# Tuning an antibody Fv against ribosomal RNA large subunit methyltransferase I

The target is ribosomal RNA large subunit methyltransferase I from Desulfovibrionaceae.

Target sequence, possibly a single domain: MQELKDSGAQFDTICVDPPAFIKRKKAFKEGLSAYQRVNKLAMDLVVDGGIVTSCSCSQHLSAQDLNRVLLHAASKSKTRIQTLIQGHQGPDHPVHPAMPETHYLKSYTVRVFKS

Starting Fv, numbered sequentially along each chain: VH: DVQLQESGPSLVKPSQTLSLTCSVTGDSVTNNYWSWIRKFPGNRLEYMGYVSVVGNTVYNPSLKSRISITRDTSKNQYYLDLNSVTTEDTATYYCANLERGYWGQGTLVTVSA VL: DIVLTQSPATLSVTPGNSVSLSCRASQSGDDFFHWYQQKSHESPRLLIKAEDQLMSGIPSRFSGSGSGTDFTLSINSVETEDFGMYFCQQDGLSFSTFGGGTKLEIK

Backbone model:
């Protein structure tokens, strides 16, 4: 994403689906910073009124943690956000037993305003 | 109607562990961030730390070797343990959900020989 | 490590007059700033969230403003129930800090 930002590219919609940055409880603070950084870059890259869908499968990051990450990322990007959709793994999307990280899937879809 | 209530001893001797309980009604300790804050004589507030929705903790660096925040989801309670206390730990201790603006009534803990 | 400096430490005011309370951060940050009121023998109460968002049930005579390092709580036409302590809070992603407080008292 940083290379795209440096080129001046702009996007109408970005999906942020990073790896689990928080693998253990004691990595919580460092992982929050990583989630905030990637979401800040996404907010920097979308156009005014653009859409960011932010996802996490970390068992150590709650939906409320992700919401806080998004609020702070927007503040650092000098943007405002409006939550349009909050997503979770629903009962009609079966969880694969061999992929336990899918049990913790959560997402927010937000509209980003640049002024 | 969310209520938070602190409980525990009002007097602790130096070098002992200060242990407090926050009982939460009207909300789940698994749904929000749950914090401990203290107010010293002279009205200064200090944020001590929190436990997250999934049980992660973040502590004030000035307390990091002495503080532990834990929870019991079956009792809907969370706890403060502060080790090796001194008279400078005398304060009113609050449990709180700062995001929602809920505070307990506070409990004065005096550290004295 | 952000230090919040609130000024003045004590502010004496006659009811009906307007006042402004200052909170200054030692570093420019992109964290959120909140304001709390604490009356005698009560727990703190959240007044203003995120610099300028008035909480439900708080009288409209309270307002917040500021950005960067300088934040202000304004009370238009102070009422007798407004006397007490006022604290600002810097709300960071992983940690928070409180200011030293301003005591608002009757003149």
């Amino acid at each position: 994403m940083q290379e795209l930002k440096d080129s001046g590219a702009q996007f109408d919609t970005i999906c942020v689906d990073p790896p689990a940055f928080i693998k253990r409880k004691k990595a919580f603070k460092e992982g929050l910073s990583a989630y905030q950084r990637v979401n800040k870059l996404a907010m920097d890259l979308v156009v005014d009124g653009g859409i960011v869908t932010s996802c996490s499968c970390s068992q150590h990051l709650s939906a409320q943690d992700l919401n806080r990450v998004l609020l702070h990322a927007a503040s650092k990007s000098k943007t405002r956000i409006q939550t349009l959709i909050q997503g979770h793994q629903g009962p009609d999307h079966p969880v694969h037993p061999a992929m336990p990280e899918t049990h913790y899937l959560k997402s927010y879809t937000v509209r980003v305003f640049k002024s | 109607d969310v209520q938070l209530q602190e409980s525990g001893p009002s007097l602790v001797k130096p070098s002992q562990t200060l242990s407090l309980t926050c009982s939460v009604t009207g909300d789940s300790v698994t749904n929000n961030y749950w914090s401990w804050i203290r107010k010293f004589p002279g009205n200064r507030l200090e944020y001590m730390g929190y436990v997250s929705v999934v049980g992660n903790t973040v502590y004030n660096p000035s307390l990091k070797s002495r503080i532990s925040i834990t929870r019991d989801t079956s009792k809907n309670q969370y706890y403060l343990d502060l080790n090796s206390v001194t008279t400078e730990d005398t304060a009113t201790y609050y449990c709180a959900n700062l995001e929602r603006g809920y505070w307990g009534q506070g409990t004065l803990v005096t550290v004295s020989a | 490590d952000i230090v919040l400096t609130q000024s003045p430490a004590t502010l004496s005011v006659t009811p009906g007059n307007s006042v402004s309370l200052s909170c200054r951060a030692s570093q420019s940050g992109d964290d959120f700033f909140h304001w709390y009121q604490q009356k005698s023998h009560e727990s703190p109460r959240l007044l203003i969230k995120a610099e300028d968002q008035l909480m439900s049930g708080i009288p409209s005579r309270f307002s917040g403003s500021g950005s960067g390092t300088d934040f202000t709580l304004s009370i238009n036409s102070v009422e007798t129930e407004d006397f007490g302590m006022y604290f600002c809070q810097q709300d960071g992603l992983s940690f928070s800090t409180f200011g030293g407080g301003t005591k608002l008292e009757i003149k």

All structures here are predicted, and every binding outcome is computed from them rather than measured.

## Mutant 1: heavy N31S/Y33L/V58T, light L93M

Heavy Y33 in CDR-H1 hydrogen-bonds to target Q64 and D65 and rests against R68. Heavy N31 grazes target Q64, and heavy V58 touches target F28. Light L93 in CDR-L3 nestles among target L32, Q36, R68, V69 and H72.

The combination is expected to hurt badly, and no reliable pose emerges. Losing the tyrosine hydroxyl or reshaping the leucine could be responsible, but the mutations cannot be separated.

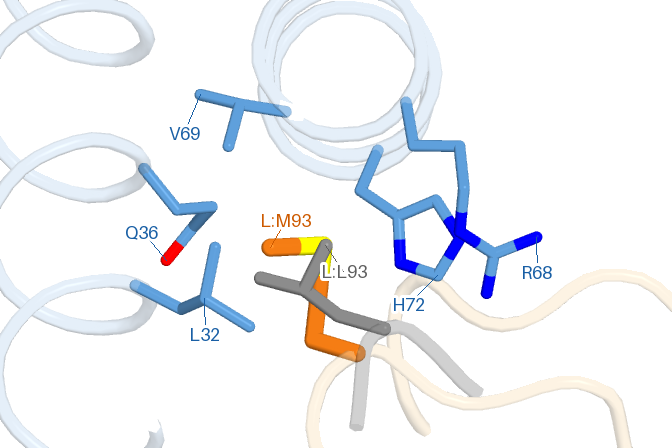
Light L93M near target L32, Q36, R68, V69 and H72, with the old side chain gray, the new one orange and target residues blue. In every panel, a dashed line is a polar contact in that particular model; the description keeps to bonds found in a majority of the models.

## Mutant 2: heavy Y33H/Y50F/V53T, light G92T

Besides heavy Y33, this changes two CDR-H2 residues: heavy Y50, against target F28, and heavy V53, against target S62 and Q64. Light G92 makes a backbone hydrogen bond to target R68.

This is a poorer predicted binder, with an uncertain placement. Histidine may fall short of the tyrosine's partners, and threonine may crowd the glycine's spot.

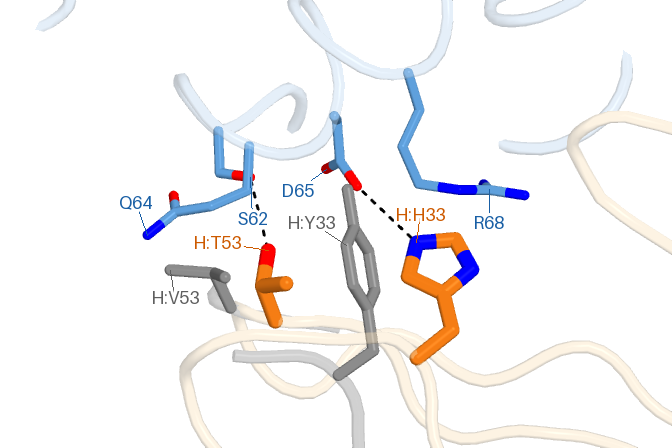
Heavy Y33H/V53T with target S62, Q64, D65 and R68.

## Mutant 3: light F32T

Light F32 in CDR-L1 lies against L71, H72 and S75 on a target helix.

The swap is predicted to be harmful. There is no trustworthy pose to inspect, but a small, polar threonine probably covers too little of this surface.

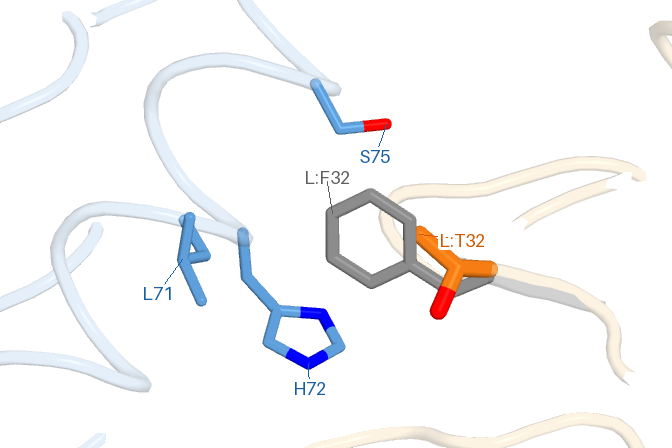
Light F32T, laid onto the earlier pose, with target L71, H72 and S75.

## Mutant 4: heavy Y33A, light G92L/L93A/S94G

Heavy Y33 and light G92 and L93 all meet target R68, while light S94 touches target K29.

These mutations are predicted to destabilize the complex severely, leaving no convincing pose. The alanines strip away two well-connected side chains, which is a plausible cause, though the other changes may contribute.

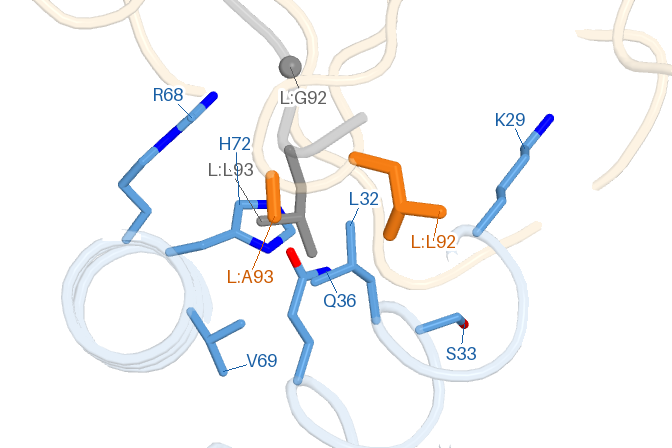
Light G92L/L93A with target K29, L32, S33, Q36, R68, V69 and H72.

## Mutant 5: light D30Y/D31L

Light D30 forms a salt bridge with target K78, contacts K76 and makes a backbone hydrogen bond to S75. Light D31 only brushes target H72 and S75.

The result is a much poorer predicted binder that cannot be placed reliably. Removing two negative charges beside the target's lysines likely costs electrostatic attraction.

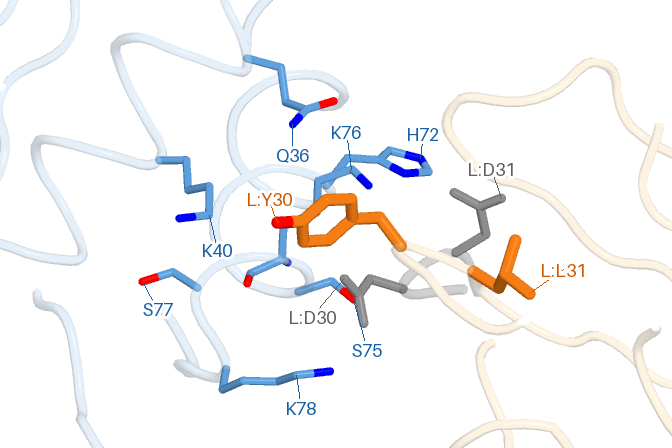
Light D30Y/D31L, laid onto the earlier pose, with target Q36, K40, H72, S75, K76, S77 and K78.

## Mutant 6: heavy N31R/S52P, light F32L/F33L

Heavy N31 lightly touches target Q64, and heavy S52 skims target F28 and D65. Light F32 sits on target L71, H72 and S75, while light F33 has no consistent target contact.

This set is predicted to stabilize the complex and becomes the running best. Of the new residues, only light L32 keeps steady contact, with target H72, S75 and K76.

Elsewhere, heavy E99 in CDR-H3 gains a salt bridge with target R68, and light D30 reaches target R37. Heavy Y33 stops packing against target Q64, and hydrogen bonds from heavy N56 to target H60 and light G92 to target R68 disappear. The benefit may come from the loops settling differently, but no single mutation can claim it.

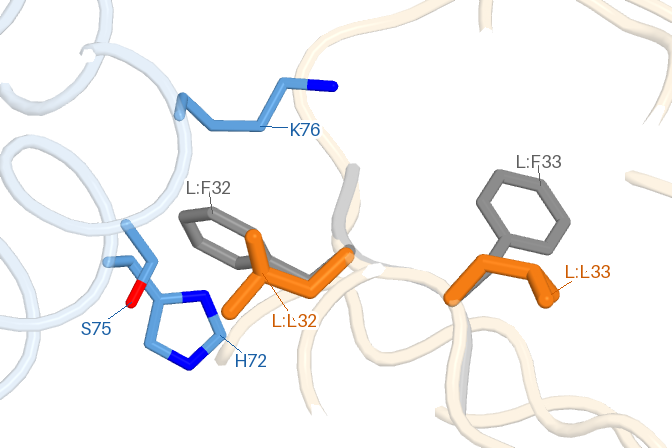
Light F32L/F33L with target H72, S75 and K76, the old binder laid onto the new pose.

## Mutant 7: light D91H

In the running best, light D91 in CDR-L3 rests against target H72 and hydrogen-bonds to it.

The mutation is expected to help and is carried forward. Light H91 makes only glancing contact with target R68 and H72, but heavy E99 picks up a hydrogen bond to H72, while heavy V54 eases off target S62. Removing a competing carboxylate may let heavy E99 serve both R68 and H72.

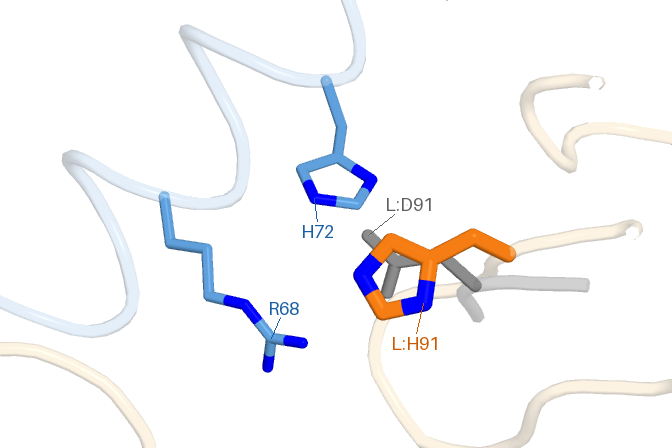
Light D91H with target R68 and H72.

## Mutant 8: light L32F

Light L32 contacts target H72, S75 and K76. This mutation restores the starting phenylalanine.

The reversion is predicted to be very harmful, and no dependable pose remains. The rearranged interface seems to suit leucine better than a rigid ring. Since threonine also fared poorly in the starting design, a medium-sized hydrophobic residue looks like the best fit.

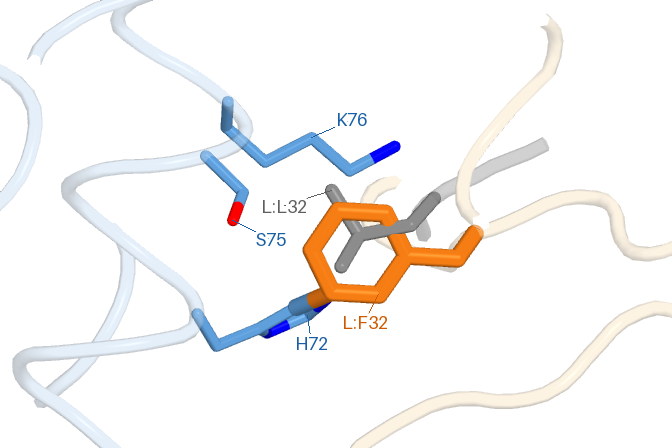
Light L32F with target H72, S75 and K76.

## Mutant 9: heavy N56F

Heavy N56 in CDR-H2 now touches just K25, on a target loop.

Phenylalanine is predicted to be harmless, but brings no clear gain and is not kept. The ring spans target K25, F28 and H60. There is evidently room for an aromatic residue, although extra contact alone does not improve the prediction.

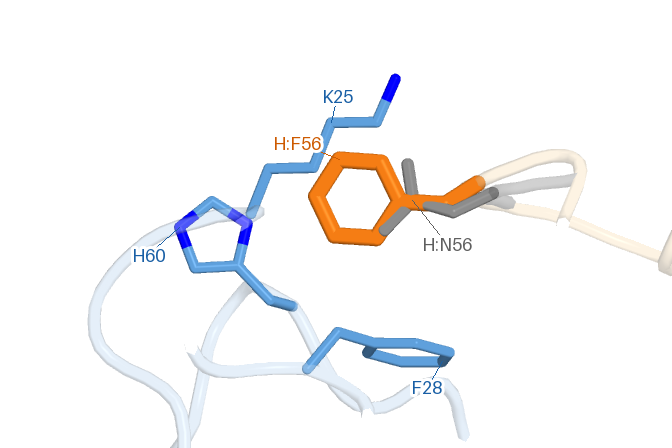
Heavy N56F with target K25, F28 and H60.

## Mutant 10: heavy V54Y/N56Y

Heavy V54 makes faint contact with target S62, and heavy N56 leans on target K25.

The pair is neither a better nor a poorer predicted binder, so the running best stands. Heavy Y54 rests on target S62, while heavy Y56 covers target K25, F28 and H60 and hydrogen-bonds to H60. These contacts look favorable and do not explain the flat result.

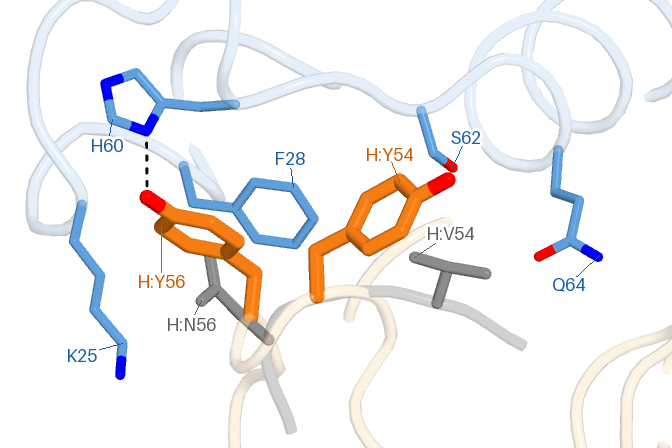
Heavy V54Y/N56Y with target K25, F28, H60, S62 and Q64.

## Mutant 11: heavy Y33D/N56I

Heavy Y33 hydrogen-bonds to the backbone of target Q64 and D65 and to the D65 side chain, and lies against R68. Heavy N56 touches target K25.

Together these are expected to hurt. Heavy D33 loses steady contact, heavy I56 reaches target K25 and F28, and heavy E99 no longer packs against target R68. Heavy position 56 has tolerated other changes, so suspicion falls on the aspartate, which is short and shares the charge of target D65.

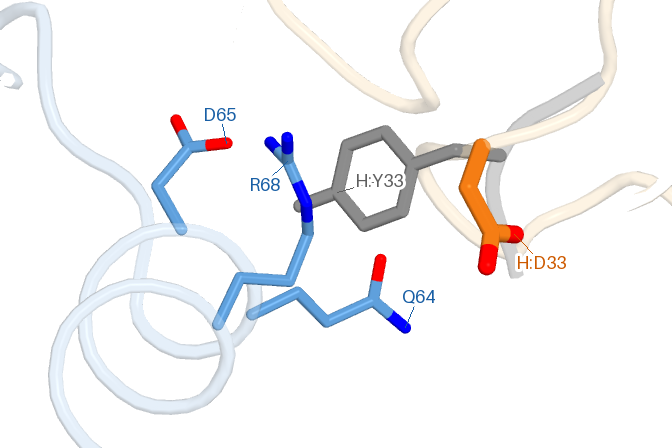
Heavy Y33D with target Q64, D65 and R68.

## Mutant 12: light E51K/S94W

Light E51 in CDR-L2 forms a salt bridge with target K78, and light S94 sits against target K29.

This mutant is predicted to destabilize the complex greatly, and the pose shifts. Light K51 has no lasting contact, while light W94 still touches target K29. Heavy E99 loses its packing against target R68 and its hydrogen bond to H72, and light G29 loses its backbone bond to target K76. Charge repulsion from target K78 is a likely factor, though the bulky tryptophan could also displace the Fv.

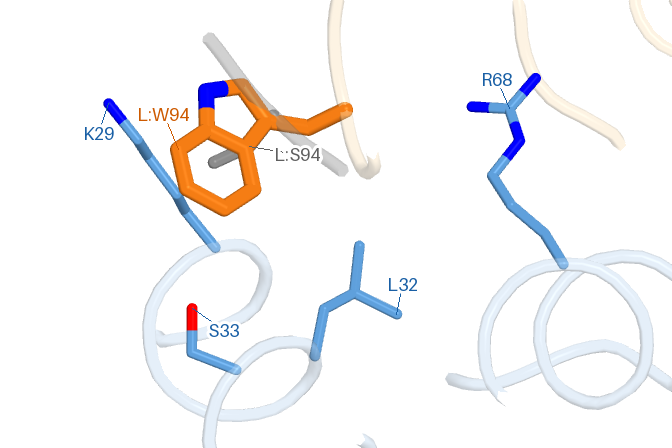
Light S94W with target K29, L32, S33 and R68.

## Mutant 13: heavy V53T

Heavy V53 rests against target Q64. Threonine has nearly the same shape, with a hydroxyl replacing one methyl.

The substitution is predicted to be harmful. Heavy T53 gains a hydrogen bond to target Q64, but heavy Y33 loses its bond to the Q64 backbone and heavy E99 its bond to target H72. The new interaction appears to come at the expense of more useful ones.

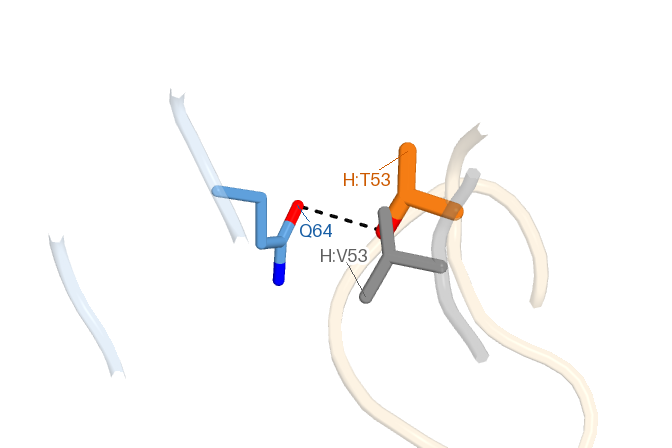
Heavy V53T with target Q64.

## Mutant 14: heavy Y33E

This changes heavy Y33 on its own, with its hydrogen bonds to target Q64 and D65 and its contact with R68.

Glutamate gives a far poorer predicted binder in a shifted pose. Heavy E33 pairs with target R68 and touches L71, while heavy E99 loses its R68 salt bridge and heavy V53 leaves target Q64. New contacts from heavy Y50, heavy N56 and light D30 do not compensate. The glutamate probably competes for the arginine while failing to replace the tyrosine's hydrogen bonds.

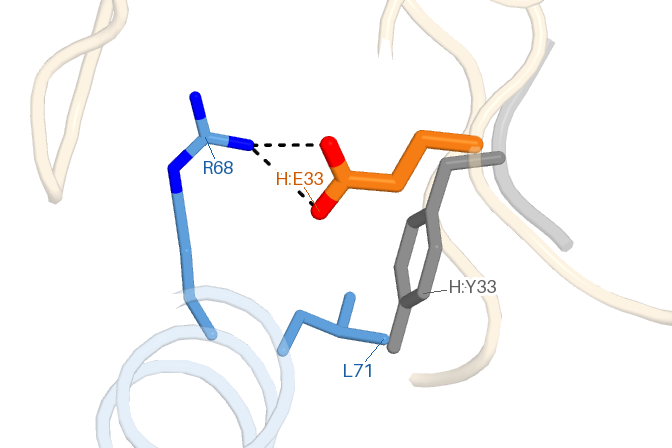
Heavy Y33E with target R68 and L71, the old binder laid onto the new pose.

## Mutant 15: light D52S/S94R

Light D52 in CDR-L2 also forms a salt bridge with target K78. Light S94 contacts target K29.

The pair is expected to hurt considerably, and the binding pose is unresolved. One mutation removes an acid from beside a lysine and the other puts a positive charge near another, so either could be at fault.

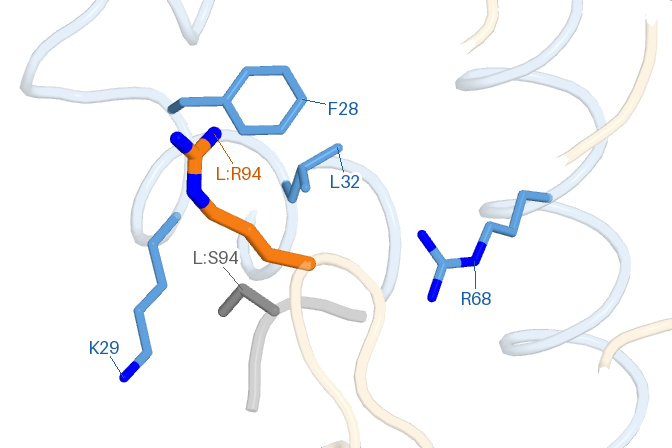
Light S94R with target F28, K29, L32 and R68.

## Mutant 16: heavy N56Y/E99D

Heavy N56 touches target K25. Heavy E99 packs against target R68 and H72, with a salt bridge to the first and a hydrogen bond to the second.

This combination is predicted to be helpful and becomes the running best. Heavy Y56 again covers target K25, F28 and H60, hydrogen-bonding to H60. Heavy D99 keeps both polar interactions with less packing.

The shorter acid may hold them with less flexibility. However, heavy N56Y gave no net gain alongside V54Y, and E99D is not tested alone, so the credit stays with the pair.

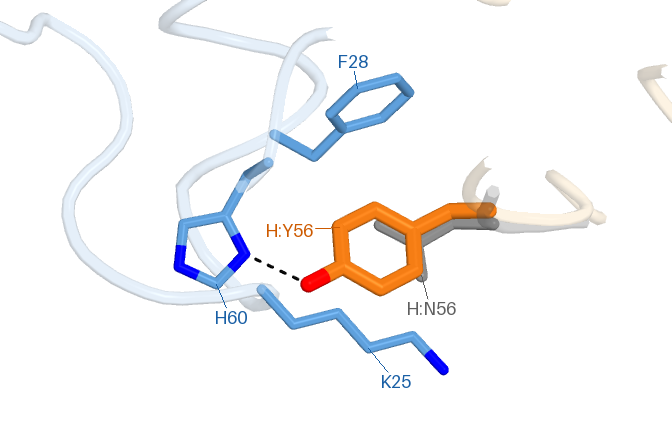
Heavy N56Y with target K25, F28 and H60.

## Mutant 17: light G92W

Light G92 now only skims target R68 and H72.

Tryptophan is predicted to destabilize the complex sharply. It contacts target L32, Q36 and H72, but heavy D99 loses its hydrogen bond to H72, and light D30 and L93 both lose interactions with Q36. The ring seems to wedge into space its neighbors need.

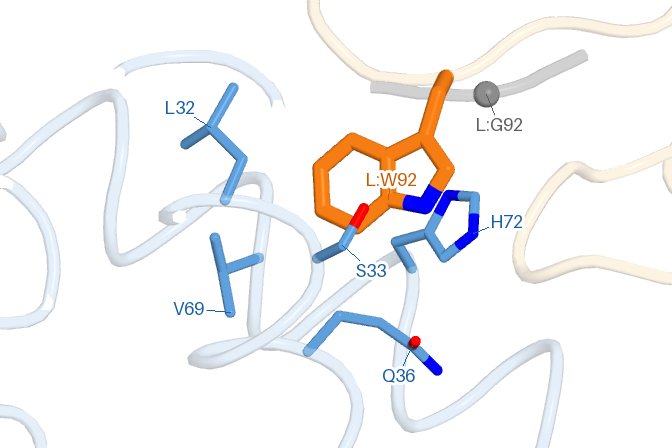
Light G92W with target L32, S33, Q36, V69 and H72.

## Mutant 18: heavy Y56T, light G29S/D30E/L93V

Heavy Y56 covers target K25, F28 and H60. Light G29 makes a backbone hydrogen bond to target K76, and light D30 makes one to target Q36, plus a salt bridge with R37. Light L93 sits among target L32, Q36, R68, V69 and H72.

This is a much poorer predicted binder, with no credible pose. The mutations look mostly conservative, but they disturb several contact regions at once. Valine's shorter reach is one possible cause.

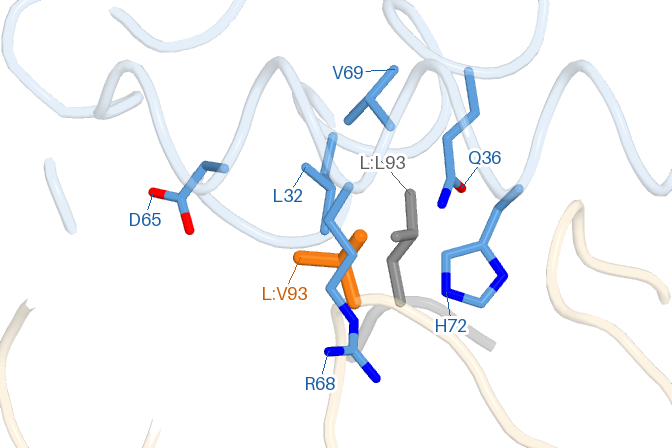
Light L93V with target L32, Q36, D65, R68, V69 and H72.

## The best design and what this target wants

Mutant 16 is the overall best, carrying heavy N31R/S52P/N56Y/E99D and light F32L/F33L/D91H. It is a far better predicted binder than the start, although confidence in its modelled interface is only moderate.

Final sequence: VH: DVQLQESGPSLVKPSQTLSLTCSVTGDSVTRNYWSWIRKFPGNRLEYMGYVPVVGYTVYNPSLKSRISITRDTSKNQYYLDLNSVTTEDTATYYCANLDRGYWGQGTLVTVSA VL: DIVLTQSPATLSVTPGNSVSLSCRASQSGDDLLHWYQQKSHESPRLLIKAEDQLMSGIPSRFSGSGSGTDFTLSINSVETEDFGMYFCQQHGLSFSTFGGGTKLEIK

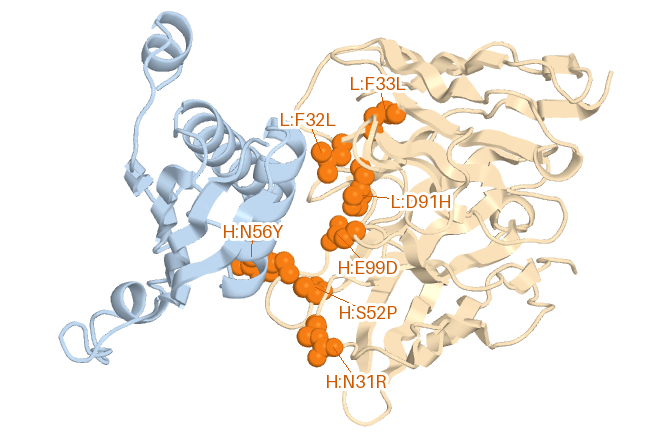
The final complex, with the target pale blue, the binder pale orange and side chains that differ from the start as orange spheres.

At the core, the predictions favor tyrosine at heavy 33 for target Q64 and D65, an acid at heavy 99 for target R68 and H72, and histidine over aspartate at light 91. Valine suits heavy 53, and heavy 56 accommodates a tyrosine across target K25, F28 and H60.

They also favor leucine at light 32, against target H72, S75 and K76, and at light 93, between the target's helices, although light L93 is only ever replaced alongside other mutations. With the same caveat, acids are favored at light 30 for target R37 and at light 51 and 52 for target K78.

The predictions argue against an acid at heavy 33, bulk at light 92 and, less certainly, large residues at light 94 or positive charges facing the target's lysines. Across this interface, they favor preserving the network around target R68 and H72 over adding contacts that disturb it.